Mutating a nanobody against a glycoside hydrolase family 2 domain-containing protein

The target, possibly a single domain of this protein, had the sequence: MVIKVLAAESDLTAASNVGNATLVRLYNGHSAVSVITRKDSGGNVIGSATVLNGAVEVFEKNATDTLTASAGGASVKVVKIAFTR

The starting nanobody was: QVKLQESGGGLVQPGGSLRLSCASSVPIFRFFYMGWYRQAPGKQRELVAGINSDGSTNYADSVKGRFTISRDDAKNTVFLQMNSLTTEDTAVYYCNADSVEGGRYYDYWGQGTQVTVSS

This is the structural model for those sequences.
């Protein structure tokens, strides 16, 4: 799959909806694992994923859902994307 | 067993201030995230403010510039300073905390404290 990058990268030093993205490319640049937690706007946990150092993941979420990093948020990079068809 | 206890709610006039506290039964350095949420009657619960373990914060747009979240690791407490209150801030305020321990994710909630803003 080919992606369109729709914004500048940011980090997860704080919880973020990543510019109201429905698709997020995440890179874990932290020196260890980071657990990425998805919550809805009411704080209800929808799920979490363990992301290894150096790994790239693409998350789908509702626009207002937030992501948080359990560790190394300053080195966890996120960006709003779309898939090409 | 982890327990979160909110305090500091009450009745206040518009334009007034309140400071909420969330005391933890365990050291708060164990949580990578702590946050305040609120629920007004008939509405869904919504994020107010969050703070990560490194001290970085996030705020709902409706409270930016008026509310400040902070943490005091020595007191095992997270605070919400609420200034310039309006009637639209009337809600039950809940404390939330998240940890990862032994590879497992844990999510904790307090019981809530009522904030009522009325003239």
């Amino acid at each position: 799959m080919v992606i369109k990058v729709l914004a500048a990268e940011s980090d997860l030093t704080a919880a973020s909806n990543v510019g109201n993205a429905t698709l997020v490319r995440l890179y874990n640049g932290h020196s260890a694992v980071s657990v990425i937690t998805r919550k809805d706007s009411g704080g209800n946990v929808i799920g979490s994923a363990t992301v290894l150092n150096g790994a790239v993941e693409v998350f789908e979420k509702n626009a207002t859902d937030t992501l948080t990093a359990s560790a190394g948020g300053a080195s966890v990079k996120v960006v709003k994307i779309a898939f090409t068809r | 067993q982890v327990k979160l206890q909110e305090s500091g709610g009450g009745l206040v006039q518009p334009g007034g201030s309140l400071r909420l506290s969330c005391a933890s039964s365990v050291p708060i350095f164990r949580f990578f995230y702590m946050g305040w949420y609120r629920q007004a009657p008939g509405k869904q619960r919504e994020l107010v403010a969050g703070i990560n373990s490194d001290g970085s914060t996030n705020y709902a747009d409706s409270v930016k510039g008026r509310f400040t979240i902070s943490r005091d690791d020595a007191k095992n407490t997270v605070f919400l300073q609420m200034n310039s209150l309006t009637t639209e801030d009337t809600a039950v305020y809940y404390c939330n905390a998240d940890s990862v321990e032994g590879g497992r994710y844990y999510d904790y909630w307090g019981q809530g404290t009522q904030v009522t803003v009325s003239s």

All structures and outcomes here are unverified predictions, computed rather than measured. Numbering is sequential along each chain, not by an antibody scheme.

The nanobody's framework lay against the target's 41–44 loop: its Tyr37 and Trp109 packed there, while Arg45 and Leu47 made hydrogen bonds. In CDR3, Asn96, Asp98 and Asp107 surrounded target Lys39, Val100 rested on target Val35 and Ser70, and Tyr105 on target Thr37 and Val45. CDR1 reached target Ala69 and Ser70, and CDR2 met the target's 13–15 loop. This design was the first baseline. Mutations always refer to the nanobody.

The G103L variant left predicted affinity about level. Gly103 in CDR3 had no steady contact, whereas leucine packed on target Val33. The hydrophobic pairing was reasonable, but apparently added too little here, and it was not kept.

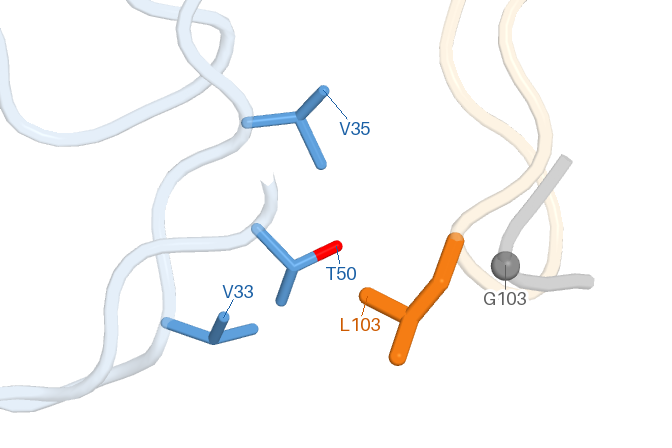
G103L near target Val33, Val35 and Thr50, with the old side chain gray, the new one orange and target residues blue. These views use one predicted model apiece and draw its polar contacts as dashes; the text goes by what most predictions agree on, which may be fewer bonds.

Y33E with D98Y gave no real change in modelled binding. Tyr33 in CDR1 had only grazed target Ala15, Lys39 and Thr68; glutamate formed a salt bridge with Lys39 and a hydrogen bond with Thr68. Tyr98 gave up aspartate's bridge to Lys39, but hydrogen-bonded to target Thr37 and packed on Thr37, Lys39 and Val45. Nanobody Tyr105 gained a bond to target Ser48, while nanobody Phe32 and Asn96 lost their contacts. The acid serving Lys39 had effectively moved, and gains and losses seemed to cancel. Neither mutation was kept.

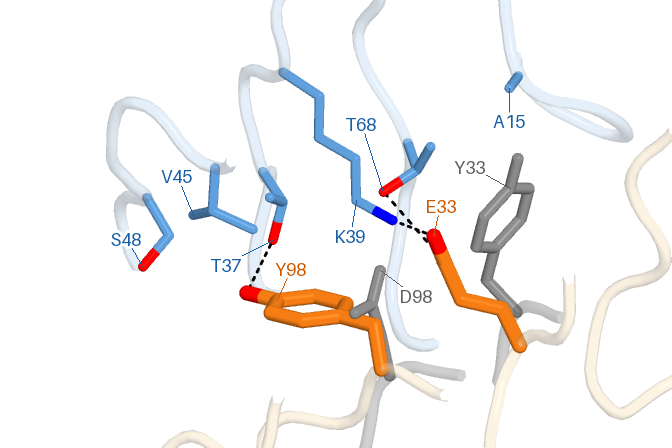
Y33E and D98Y with target Ala15, Thr37, Lys39, Val45, Ser48 and Thr68.

S56Q was expected to leave binding essentially unchanged. Ser56 in CDR2 had packed on target Thr13 and Ala14, and glutamine held only Thr13. Nanobody Tyr33 gained packing on target Thr68, and Asn58 on target Ala14, but with no net benefit, so the baseline stood.

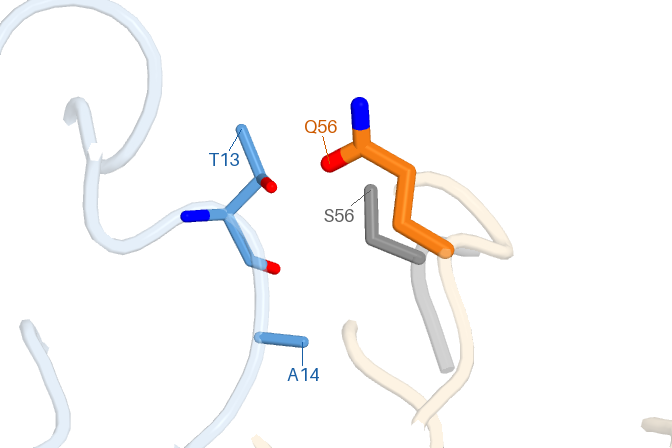
S56Q beside target Thr13 and Ala14.

The N58K variant was predicted to bind less strongly than the baseline. Asn58 in CDR2 had packed on target Ala15, whereas lysine merely brushed Ala14, Ala15 and Ser16. A long, charged side chain probably had little to hold in this uncharged stretch. It was dropped.

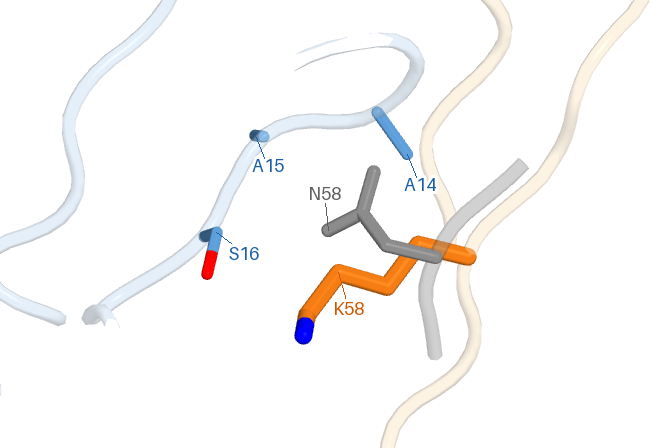
N58K beside target Ala14, Ala15 and Ser16.

With Y33D, computed affinity fell sharply. Although the tyrosine's contacts had been light, the aspartate variant could not be placed reliably on the target, leaving no contacts to interpret. The ring may have filled space that a short acid could not. Tyr33 stayed.

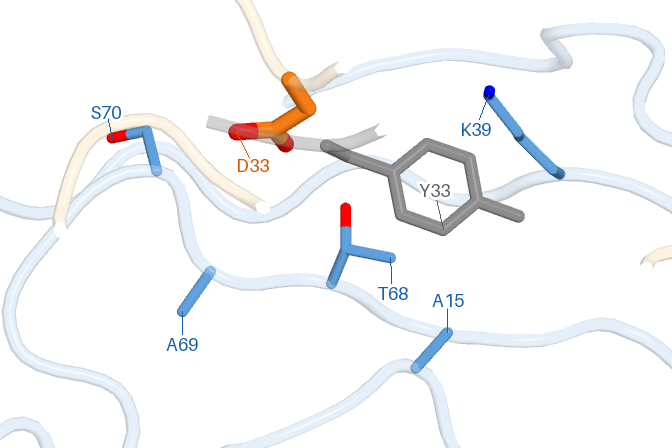
Y33D with target Ala15, Lys39, Thr68, Ala69 and Ser70.

The S56Y variant's modelled grip was tighter than before. Tyrosine packed on target Thr13 and gave up serine's contact with Ala14, while nanobody Tyr33 gained target Thr68 and Asn58 gained target Ala14. Glutamine had produced the same pattern without benefit, so the difference may have lain in the broad, rigid ring covering Thr13 better. This became the baseline.

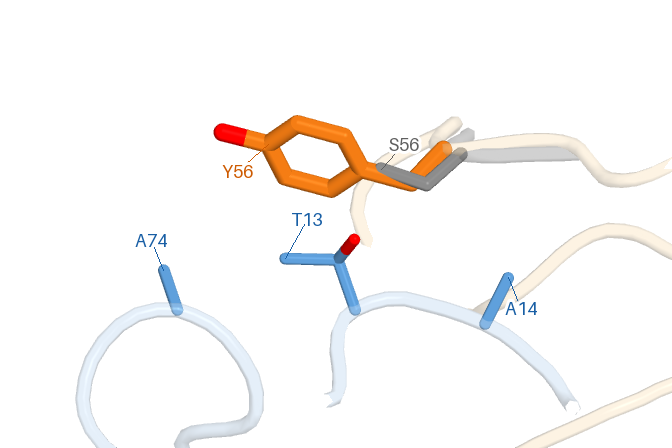
S56Y near target Thr13, Ala14 and Ala74.

N52S with G103L brought a gain in predicted affinity. In CDR2, Asn52 had hydrogen-bonded to the backbone of target Thr13, which serine scarcely reached. Leu103 again packed on target Val33, and nanobody Asp107 lost its salt bridge with target Lys39. The contacts did not readily explain the gain. G103L had been neutral on an earlier baseline and N52S was never tried alone, so neither could take the credit. Both were carried forward.

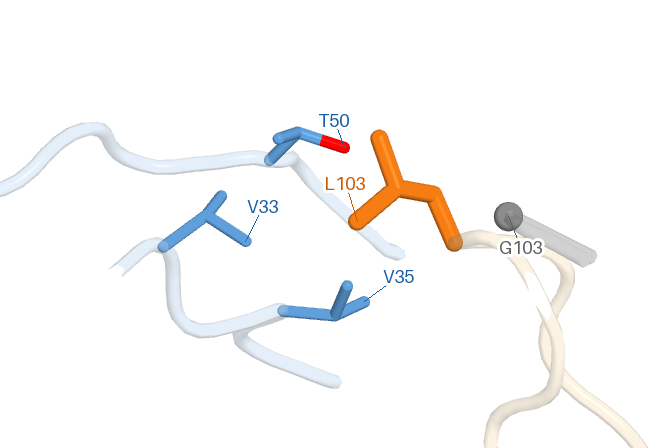
G103L with target Val33, Val35 and Thr50.

D98G made neither a better nor a worse binder in the model. Glycine lost the salt bridge to target Lys39, but nanobody Asp107 resumed its own and Tyr105 hydrogen-bonded to the lysine. Nanobody Tyr33 lost a contact it now had with target Ala14. Neighbours seemed able to cover for the missing acid. The baseline retained Asp98.

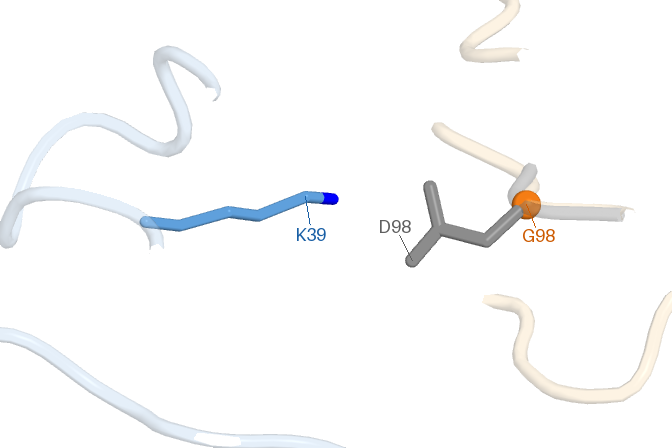
D98G beside target Lys39.

N58V was expected to weaken binding. Asparagine had packed on target Ala14 and Ala15, while valine kept only Ala14. Nanobody Tyr33 also lost target Thr68, although Asp107 regained its bridge to target Lys39. Like lysine, valine lost the close fit to Ala15, suggesting that shape mattered more here than hydrophobicity. It was discarded.

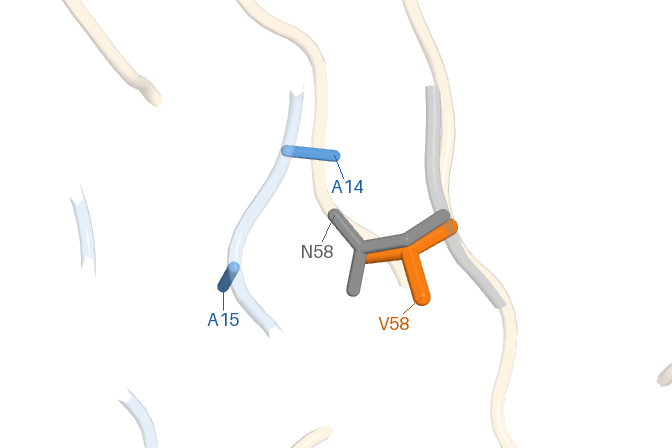
N58V beside target Ala14 and Ala15.

The reversion Y56S was computed to bind less strongly than the baseline. Serine still packed on target Thr13, but offered far less surface than the ring, and nanobody Tyr33 lost target Ala14. This agreed with the earlier gain from tyrosine, which stayed.

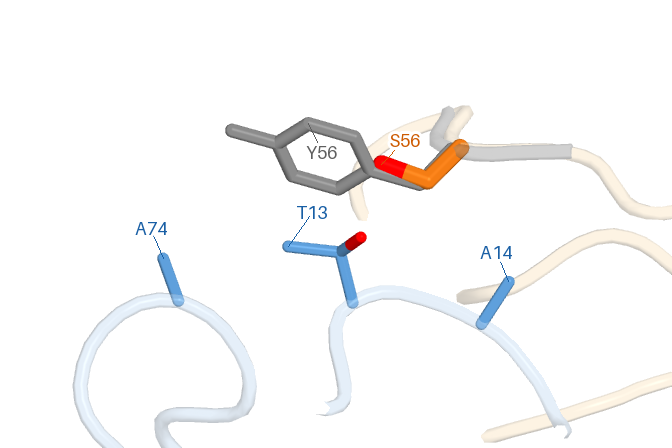
Y56S near target Thr13, Ala14 and Ala74.

With Y33R, predicted affinity dropped steeply. Tyr33 by now packed on target Ala14, Ala15 and Thr68, and the arginine variant had no dependable binding position. A flexible cation was presumably a poor substitute among these small residues, especially with target Lys39 nearby. It was not kept.

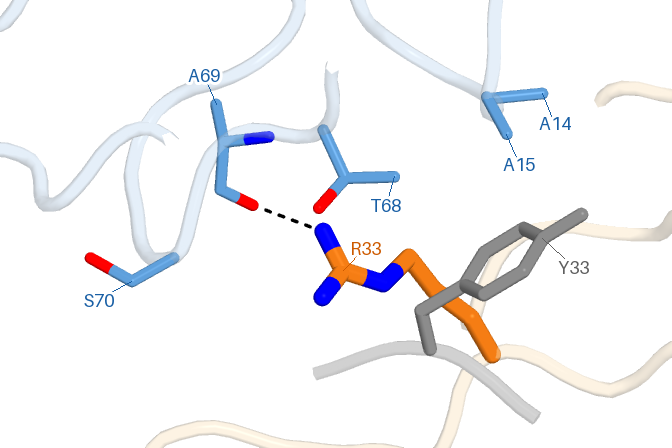
Y33R with target Ala14, Ala15, Thr68, Ala69 and Ser70.

Y56S with Y106G loosened the modelled grip. Ser56 stayed on target Thr13, and neither tyrosine nor glycine at 106 in CDR3 made a steady contact. Nanobody Tyr33 lost target Ala14 and Leu103 lost target Val33, while Asp107 regained the Lys39 bridge. Y56S alone had already been a loss, so the part played by Y106G was unclear. Both were dropped.

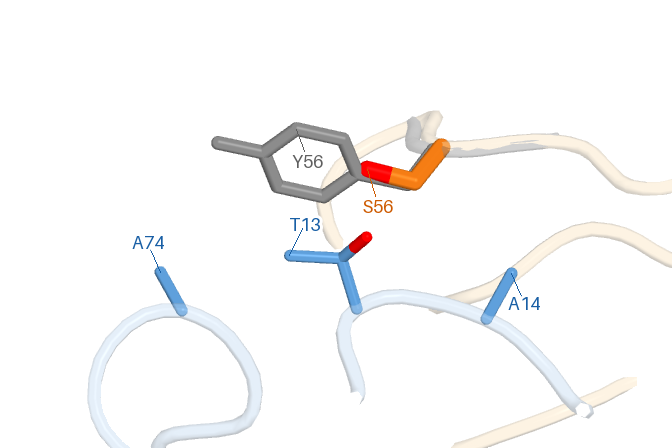
Y56S with target Thr13, Ala14 and Ala74.

The Y33E variant showed a large loss of predicted affinity. Tyrosine's packing on target Ala14, Ala15 and Thr68 gave way to a complex that could not be modelled with confidence. Glutamate had been tolerated alongside D98Y in the starting design, perhaps because that pair supplied another ring and avoided crowding acids around target Lys39. The backgrounds differed, however, so this remained an inference. Tyr33 was retained.

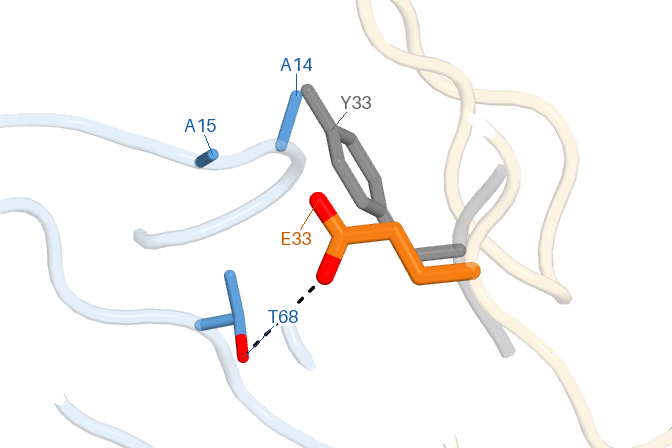
Y33E with target Ala14, Ala15 and Thr68.

Y56K made a worse binder in the model. Lysine packed on target Thr13, as tyrosine had, so the contacts alone did not explain the loss. Together with serine and glutamine, it suggested that reaching Thr13 counted for less than covering it with a ring. The baseline held.

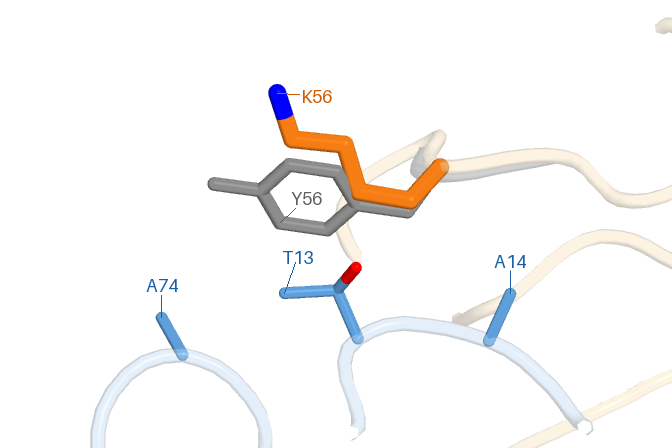
Y56K near target Thr13, Ala14 and Ala74.

L103V was expected to leave binding much as it was. Leucine had packed on target Val33, whereas the shorter valine only skimmed Val33, Val35 and Thr50. Close packing here apparently contributed little, consistent with the neutral result for G103L alone. Leu103 stayed.

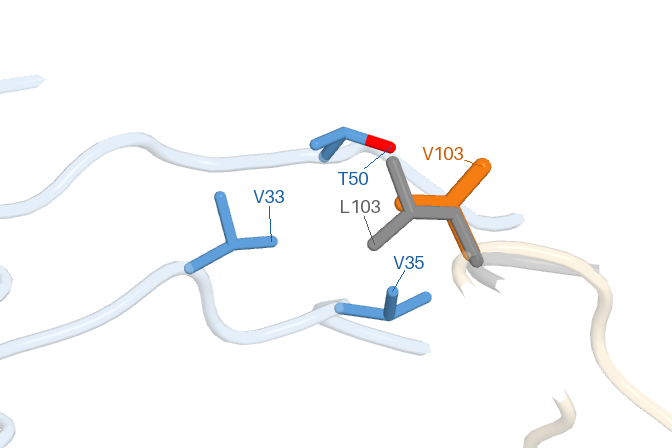
L103V near target Val33, Val35 and Thr50.

The F32Y variant was predicted to bind more strongly than the baseline. Both rings at this CDR1 position packed on target Ala69 and Ser70, and nanobody Asp107 lost its packing on target Val45. The hydroxyl may have suited this partly polar surface, but no hydrogen bond from it to the target appeared to account for the gain. This became the baseline.

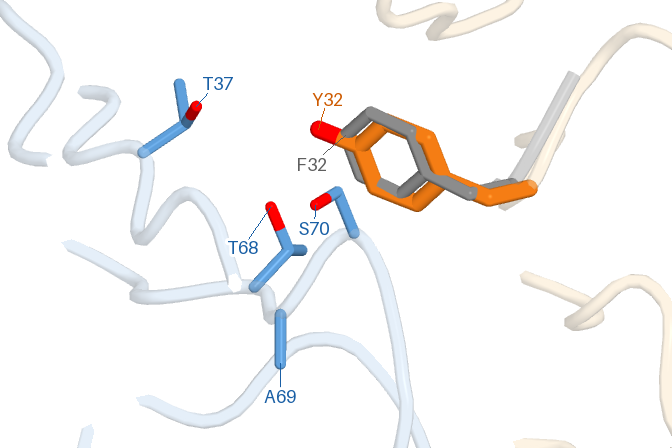
F32Y with target Thr37, Thr68, Ala69 and Ser70.

With L103D, computed affinity fell. Leucine, which in this baseline rested on target Thr50, gave way to an aspartate with no steady contact. Nanobody Asp107 recovered its contacts with target Lys39 and Val45, but that did not make up the loss. Since glycine and valine had each matched leucine, the likely cost was placing a charge beside a largely nonpolar patch. It was dropped.

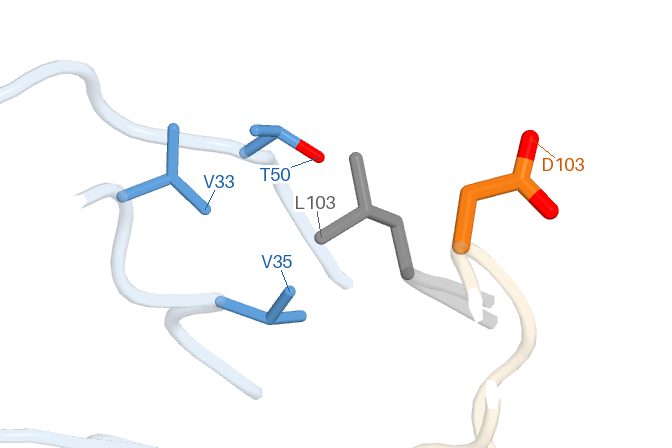
L103D near target Val33, Val35 and Thr50.

The best design carried F32Y, N52S, S56Y and G103L, and was predicted to bind far better than the start, with a confidently modelled interface. Its sequence was: QVKLQESGGGLVQPGGSLRLSCASSVPIFRFYYMGWYRQAPGKQRELVAGISSDGYTNYADSVKGRFTISRDDAKNTVFLQMNSLTTEDTAVYYCNADSVEGLRYYDYWGQGTQVTVSS

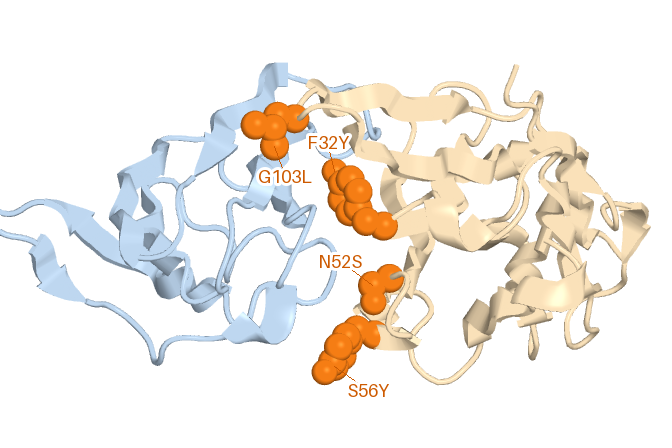
The final complex, with the target pale blue, the nanobody pale orange and side chains that differ from the start as orange spheres.

The predictions favored nanobody tyrosines against the target's small residues: Tyr32 on Ala69 and Ser70, Tyr33 on Ala14, Ala15 and Thr68, and Tyr56 on Thr13. They favored asparagine at 58, which in the final model also hydrogen-bonded to the backbone of target Ala15, and an uncharged residue at 103. Ser52 was supported only in combination with Leu103.

Target Lys39 appeared to want an acidic partner and hydrogen bonds, finally supplied by nanobody Asp98, Asn96 and Tyr105, though the acid could come from elsewhere. The framework's hold on the target's 41–44 loop and the packing of nanobody Val100 and Tyr105 persisted, but those residues were never mutated. The models argued most strongly against a lone charged substitution at 33, and also against serine or lysine at 56, lysine or valine at 58, and aspartate at 103.